Our target was PRTRC system protein C from an unclassified Dysgonomonas, and the sequence used may be just one domain of it.

Target sequence: MEVKALKREFIIKDTGTVLPDIEPNMTVEQIQQFYSTQYPALTVATCEKKFKDDKWVYTFKSTLGTKG

The binding site consisted of a helix and the loop before it, and against this site we had a minibinder of 93 residues.

Starting design: HDEEEEAAAEELIEAILEAVFNPGASSADVLEAFLRFQRRFLGSPRALAILRRLRRRVRRRARRRGLSGSRKVRLALRFIQIMEEPELRRRRQ

Here is the predicted structure of the unmutated complex.
Amino acid sequence: MEVKALKREFIIKDTGTVLPDIEPNMTVEQIQQFYSTQYPALTVATCEKKFKDDKWVYTFKSTLGTKG
Amino acid sequence: HDEEEEAAAEELIEAILEAVFNPGASSADVLEAFLRFQRRFLGSPRALAILRRLRRRVRRRARRRGLSGSRKVRLALRFIQIMEEPELRRRRQ
């Protein structure tokens, strides 16, 4: 019997950048931590979780760049 | 002479190797060691050279211990690959 894990997709909302999943056992928080050094906006981003097209889509919305 | 930078690189590489090859360490410990590395060297002009050194040491130690297929070794190599991509992309521009 094959166990199918649902695919995960990680997106930075502001740029549409798709971030590769690293390992299925990593939490979304851990994924965000790893990528936050490459994309500093993720340090203070909120994450929205939606199910679409048979996969979980995690969209990071940065709170940086607030209006002056 | 960036003696301080080289010492930091060696220290962080050893921390990663300890996390990867210590049976008592978890995948979360591996992640934490890589986060420390990223914070120190991400964007540095030396980052690629240090990452290549790290990959070589991970592969060599894994081969010596018969752990080339272990989950933590695969995770470490995956982290290294992902960290290299932005540096290589910048060089293409």

On the target, the loop offered Asp21, Ile22, Glu23 and Met26, and the helix offered Gln30, Gln33, Phe34, Tyr35, Thr37 and Gln38. The binder met them mainly with its second and fourth helices. Each step mutated the best design so far, the incumbent, and was compared with it. Every structure and every shift in binding came from computation, and none from experiment.

## Step 1: F79Y

We began in the binder's fourth helix, where Phe79 lay against the target's Ile22, Met26 and Phe34. With F79Y, the design was predicted to bind more weakly. It could not be placed reliably on the target, perhaps because a hydroxyl is costly to bury among nonpolar side chains. Phenylalanine stayed.

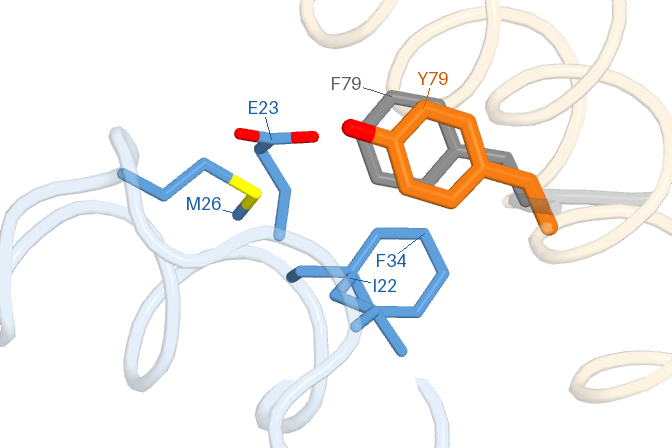
F79Y with the target's Ile22, Glu23, Met26 and Phe34; in all close-ups the old side chain is gray, the new one orange and the target's residues blue. Throughout, dashed lines are the polar contacts of just the one model drawn; the text goes by what most predictions agree on, which may be fewer bonds.

## Step 2: I82A

One turn along, I82A shortened a binder side chain that touched the target's Ile22, Phe34 and Tyr35. Predicted binding was essentially unchanged. Alanine still reached Ile22 and Phe34, though not Tyr35, while contacts along the binder's second helix shifted. Bulk seemed dispensable here, but with no gain, the incumbent stood.

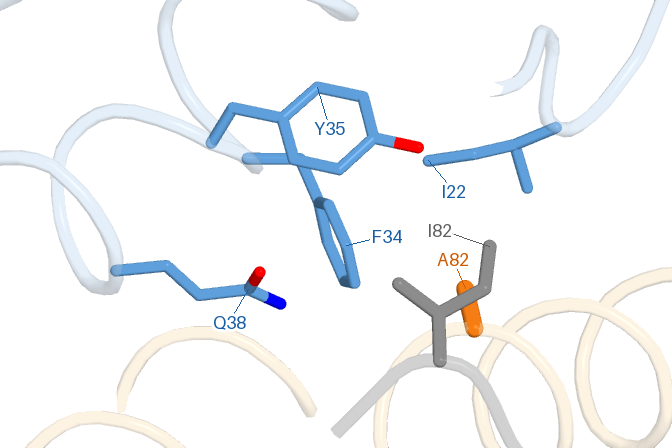
I82A beside the target's Ile22, Phe34, Tyr35 and Gln38.

## Step 3: Q38S and F79L

Next came a pair, Q38S and F79L. The binder's Gln38 had hydrogen-bonded to the backbone of the target's Phe34 and rested on Phe34 and Thr37, while Phe79 touched Ile22, Met26 and Phe34. The predicted effect was positive, and this became the incumbent.

Ser38 now hydrogen-bonded to Thr37, and Leu79 kept Ile22 and Phe34 but gave up Met26. The binder's Leu35 also gained Phe34, while its Leu42 lost Thr37. Smaller side chains may have let the helices settle better, though neither mutation could be credited alone.

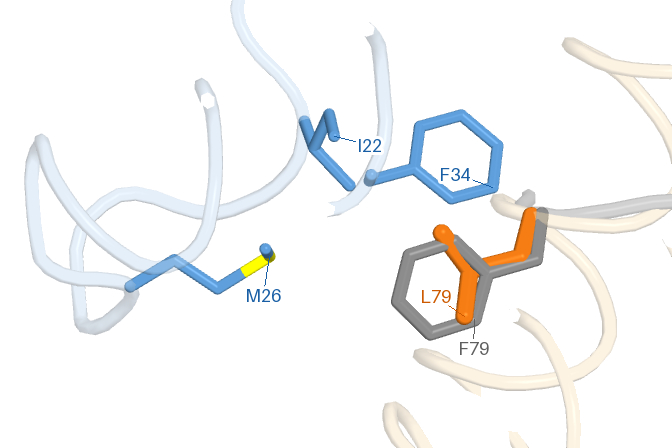
F79L with the target's Ile22, Met26 and Phe34.

## Step 4: L75F and R78K

L75F and R78K both faced the target's loop. The binder's Leu75 only grazed Ile22, Glu23 and Met26, and its Arg78 lay on Ile22 while hydrogen-bonding to the Asp21 backbone. The pair was predicted to weaken binding and was dropped. Phe75 made fuller contact with the loop, and Lys78 kept Ile22 but lacked the hydrogen bond. That loss was a plausible cause, although the phenylalanine could have contributed.

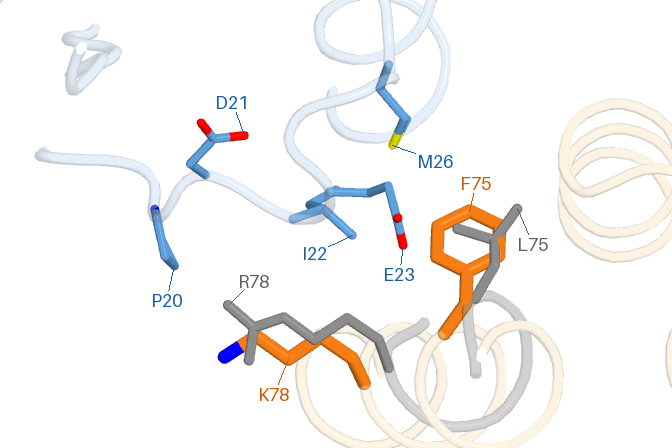
L75F and R78K near the target's Pro20, Asp21, Ile22, Glu23 and Met26.

## Step 5: R78V

R78V changed only the binder's arginine, with its hold on the target's Asp21 and Ile22. This design was expected to be a much weaker binder, and no dependable bound arrangement emerged. Valine is short and has no side-chain hydrogen-bond donor, so it presumably could not replace the link to the backbone. Arg78 remained.

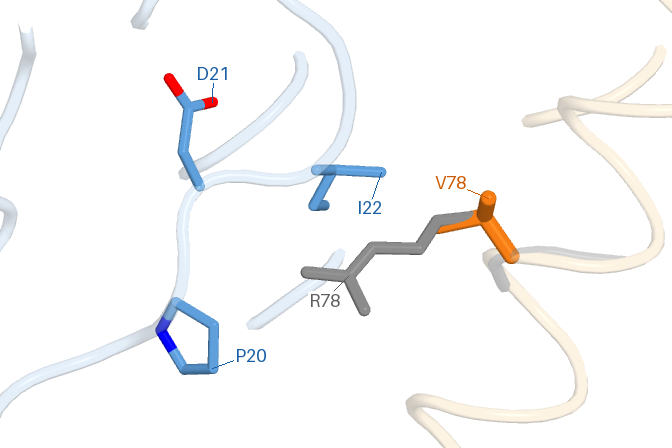
R78V laid onto the earlier design's pose, with the target's Pro20, Asp21 and Ile22.

## Step 6: R78Q

What about R78Q, which put a neutral amide where the binder's arginine met the target's Asp21 and Ile22? It was predicted to bind far worse and was discarded. Its placement was uncertain too. Glutamine can donate hydrogen bonds, so the result suggested that reach, positive charge or both also mattered.

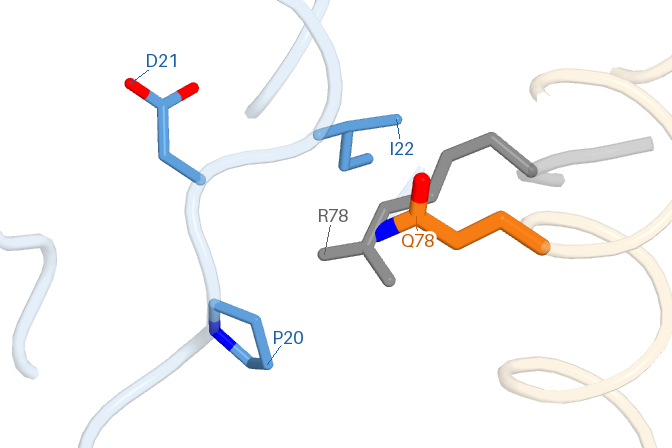
R78Q beside the target's Pro20, Asp21 and Ile22.

## Step 7: E32Q

In the binder's second helix, E32Q removed the charge from a residue with no consistent target contact. The predicted effect was neutral. Gln32 formed a hydrogen bond to the target's Gln33, but an exposed bond may merely replace one with water. The incumbent kept its glutamate.

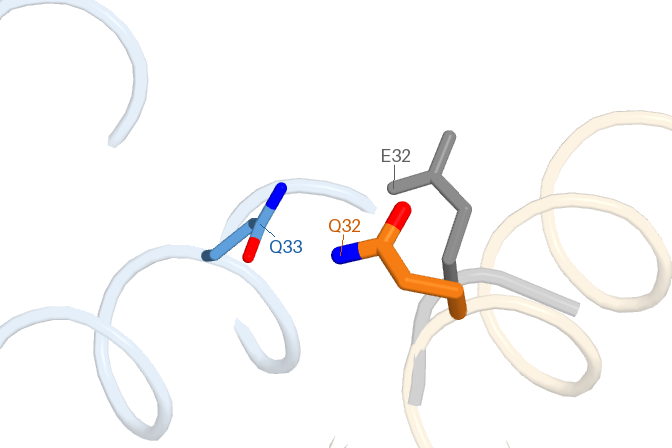
E32Q and the target's Gln33.

## Step 8: R78Y

R78Y set an aromatic ring in place of the binder's arginine against the target's Asp21 and Ile22. The predicted effect was strongly negative, and the complex could not be modelled with confidence. Tyrosine has size and a hydrogen-bond donor, but it probably could not stand in for a flexible, positively charged side chain. It was not kept.

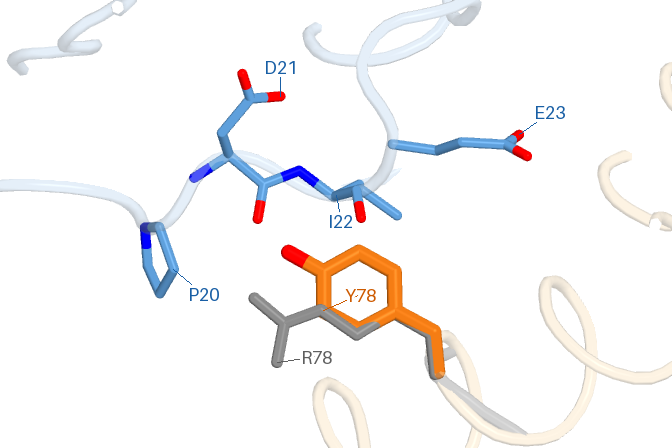
R78Y laid onto the earlier design's pose, with the target's Pro20, Asp21, Ile22 and Glu23.

## Step 9: L31I

The binder's Leu31 nestled against the target's Met26, Gln30 and Phe34, and L31I swapped it for its isomer. The variant was predicted to bind worse, so leucine stayed. There was no trustworthy pose to inspect. Since the two residues share a size and greasy character, shape was the likely difference: isoleucine branches closer to the backbone.

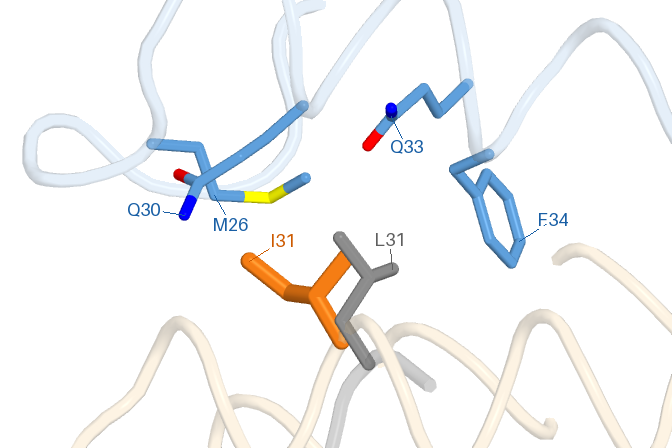
L31I with the target's Met26, Gln30, Gln33 and Phe34.

## Step 10: R78E

R78E reversed the charge of the binder residue that touched the target's Ile22 and the backbone of Asp21. It was predicted to weaken binding greatly and was set aside, with its position on the target unresolved. Glutamate cannot donate to a backbone carbonyl, and the target's Asp21 and Glu23 might repel it. Because neutral replacements had also fared badly, repulsion could be only part of the explanation.

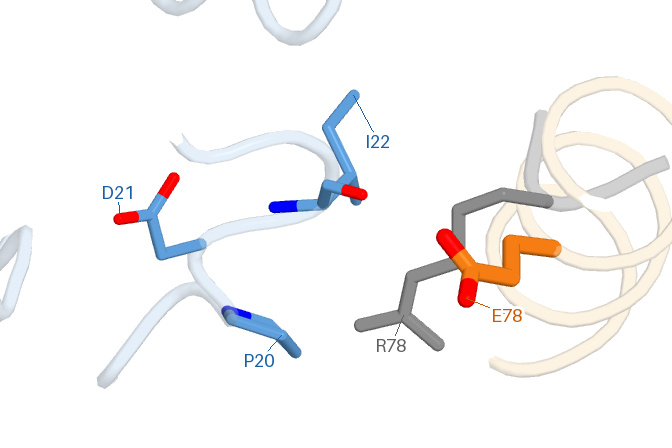
R78E near the target's Pro20, Asp21 and Ile22.

## Step 11: L79I

L79I moved the branch point of the binder's Leu79, which contacted the target's Ile22 and Phe34. The result was expected to be a weaker binder. Ile79 held on to Phe34 but lost Ile22, suggesting that this position needed to span the target's loop and helix, as phenylalanine and leucine both had. Leu79 remained.

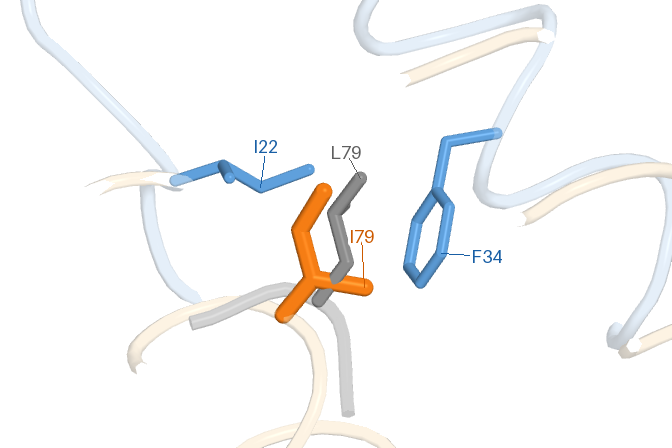
L79I with the target's Ile22 and Phe34.

## Step 12: L35F and L79Q

L35F and L79Q altered two binder leucines around the target's Phe34. Leu35 also touched Gln33, and Leu79 also touched Ile22. Together they were predicted to bind much more weakly, and the incumbent stood. No convincing complex was obtained. The ring might have crowded the interface, or the amide might have been unwelcome in a nonpolar patch; this step could not separate the two.

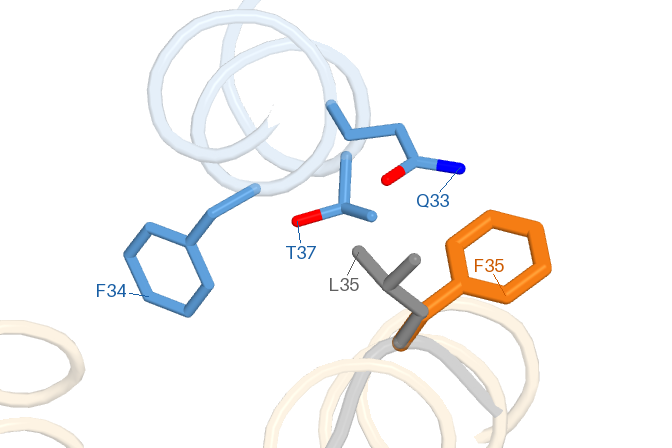
L35F laid onto the earlier design's pose, with the target's Gln33, Phe34 and Thr37.

## Step 13: S38H

The binder's Ser38 sat against the target's Thr37 and hydrogen-bonded to it. For S38H, the predicted effect was negative, and the binding geometry was in doubt. A rigid ring may have fitted poorly where small serine, and earlier flexible glutamine, had each found a hydrogen bond. Serine was retained.

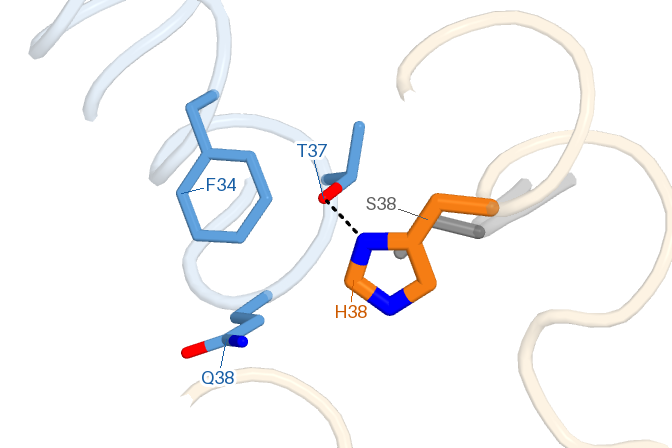
S38H beside the target's Phe34, Thr37 and Gln38.

## Step 14: L35I

L35I changed the branching of the binder's Leu35, which lay on the target's Gln33 and Phe34. This design was predicted to bind more tightly and became the incumbent. Ile35 touched the same residues, and elsewhere the binder's Arg71 picked up the target's Asn25. The contacts did not clearly explain the gain, though a subtly better fit was possible.

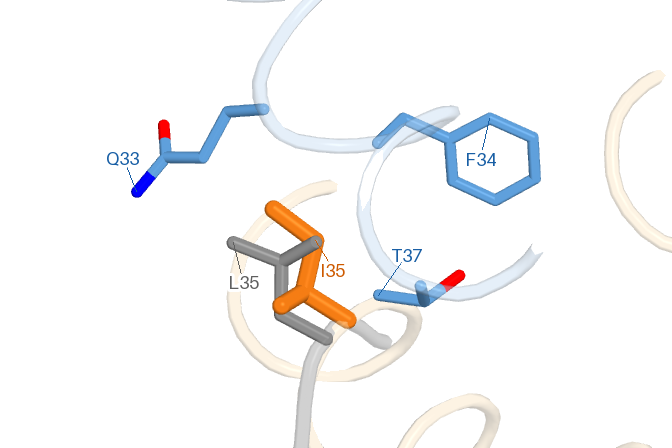
L35I with the target's Gln33, Phe34 and Thr37.

## Step 15: L31F

L31F enlarged the binder residue resting on the target's Met26, Gln30 and Phe34. The variant was expected to be a far weaker binder and was rejected. Phe31 kept those neighbours and added Gln33, while the binder's Arg71 lost Asn25. More contact need not mean a better fit: taken with L31I, this suggested a space suited to leucine's particular size and shape.

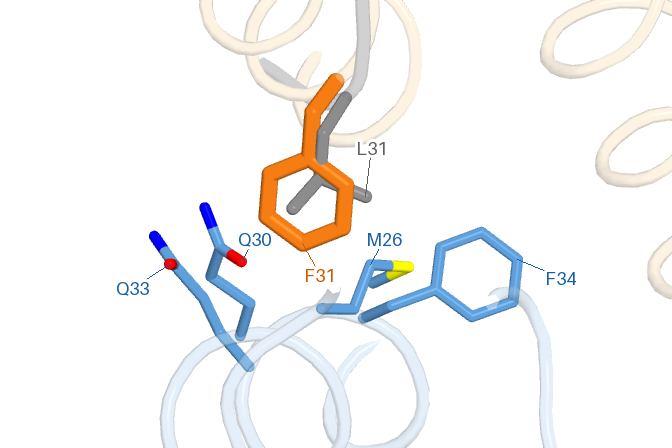
L31F among the target's Met26, Gln30, Gln33 and Phe34.

## Step 16: P86H

Farther along the binder's fourth helix, P86H replaced a proline that just brushed the target's Gln38. The mutation was predicted to strengthen binding and was carried forward.

His86 packed against the target's Gln38 and Tyr39. Meanwhile the binder's Leu42 lost its contact with that glutamine, and its Arg71 lost both Asn25 and a salt bridge to Glu23. The new packing may have outweighed those losses, and removing proline may also have steadied the helix.

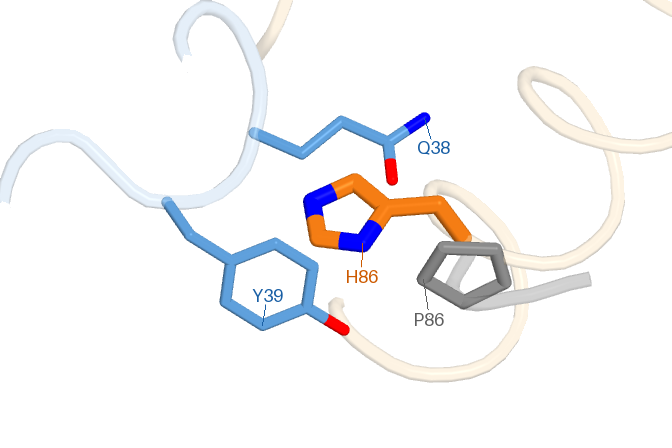
P86H with the target's Gln38 and Tyr39.

## Step 17: L42Q

L42Q made a binder loop residue polar; in the incumbent, Leu42 was again leaning on the target's Thr37. The design was predicted to bind better and took over as incumbent. Gln42 only skimmed the target's Thr37 and Gln38, so added contact was not the explanation. Perhaps glutamine was more comfortable at this polar edge.

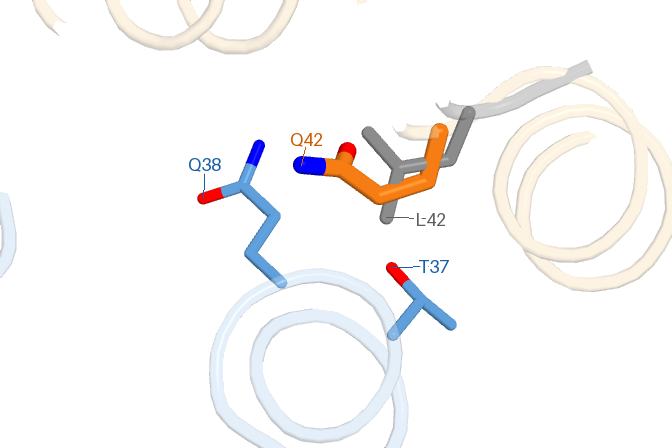
L42Q near the target's Thr37 and Gln38.

## Step 18: E32Q

E32Q came up again in the updated binder, where Glu32 still had no lasting contact with the target. The variant was predicted to bind about as well as the incumbent and was not adopted. The hydrogen bond to the target's Gln33 reappeared, once more with no evident benefit.

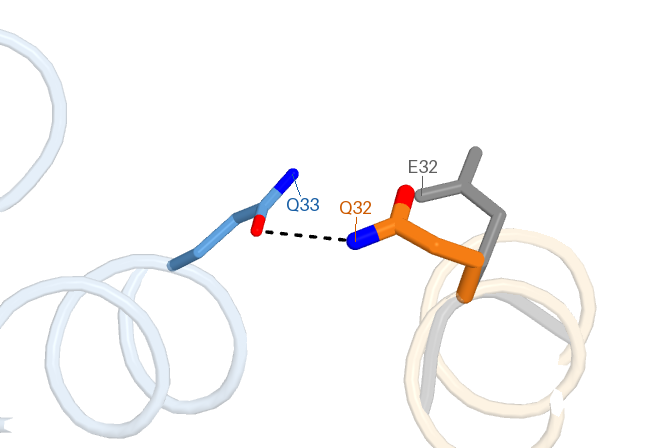
E32Q beside the target's Gln33.

## What the target wants

The design from step 17 was the best overall, carrying L35I, Q38S, L42Q, F79L and P86H. It was predicted to bind far better than the starting design, and its interface was modelled with confidence.

Final design: HDEEEEAAAEELIEAILEAVFNPGASSADVLEAFIRFSRRFQGSPRALAILRRLRRRVRRRARRRGLSGSRKVRLALRLIQIMEEHELRRRRQ

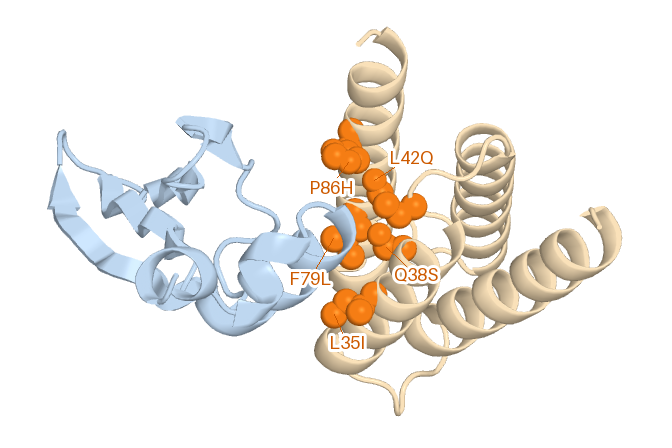
The whole final complex, with the target pale blue, the binder pale orange and side chains that differ from the start as orange spheres.

So what should you take away? The predictions favored a nonpolar cluster around the target's Phe34, made by the binder's Leu31, Ile35, Leu79, Ile82 and Met83. Shape mattered: leucine was preferred to isoleucine at 31 and 79, and the reverse held at 35. Position 82 tolerated alanine, and Met83 was never varied.

At the target's loop, the predictions favored the binder's Arg78, lying on Ile22 and hydrogen-bonding to the Asp21 backbone. Every single replacement was predicted to bind much worse, and lysine, tried only alongside L75F, also lost ground.

Around the edge, they favored a binder with histidine at 86 against the target's Gln38 and Tyr39, polar glutamine at 42, and small serine at 38 bonding to Thr37, although serine arrived as part of a pair. They argued against phenylalanine at 31, histidine at 38 and probably polar groups at 79, and gave no reward for an extra hydrogen bond from 32. Above all, this target appeared to want well-fitted aliphatic side chains around its Phe34 and an arginine holding its loop.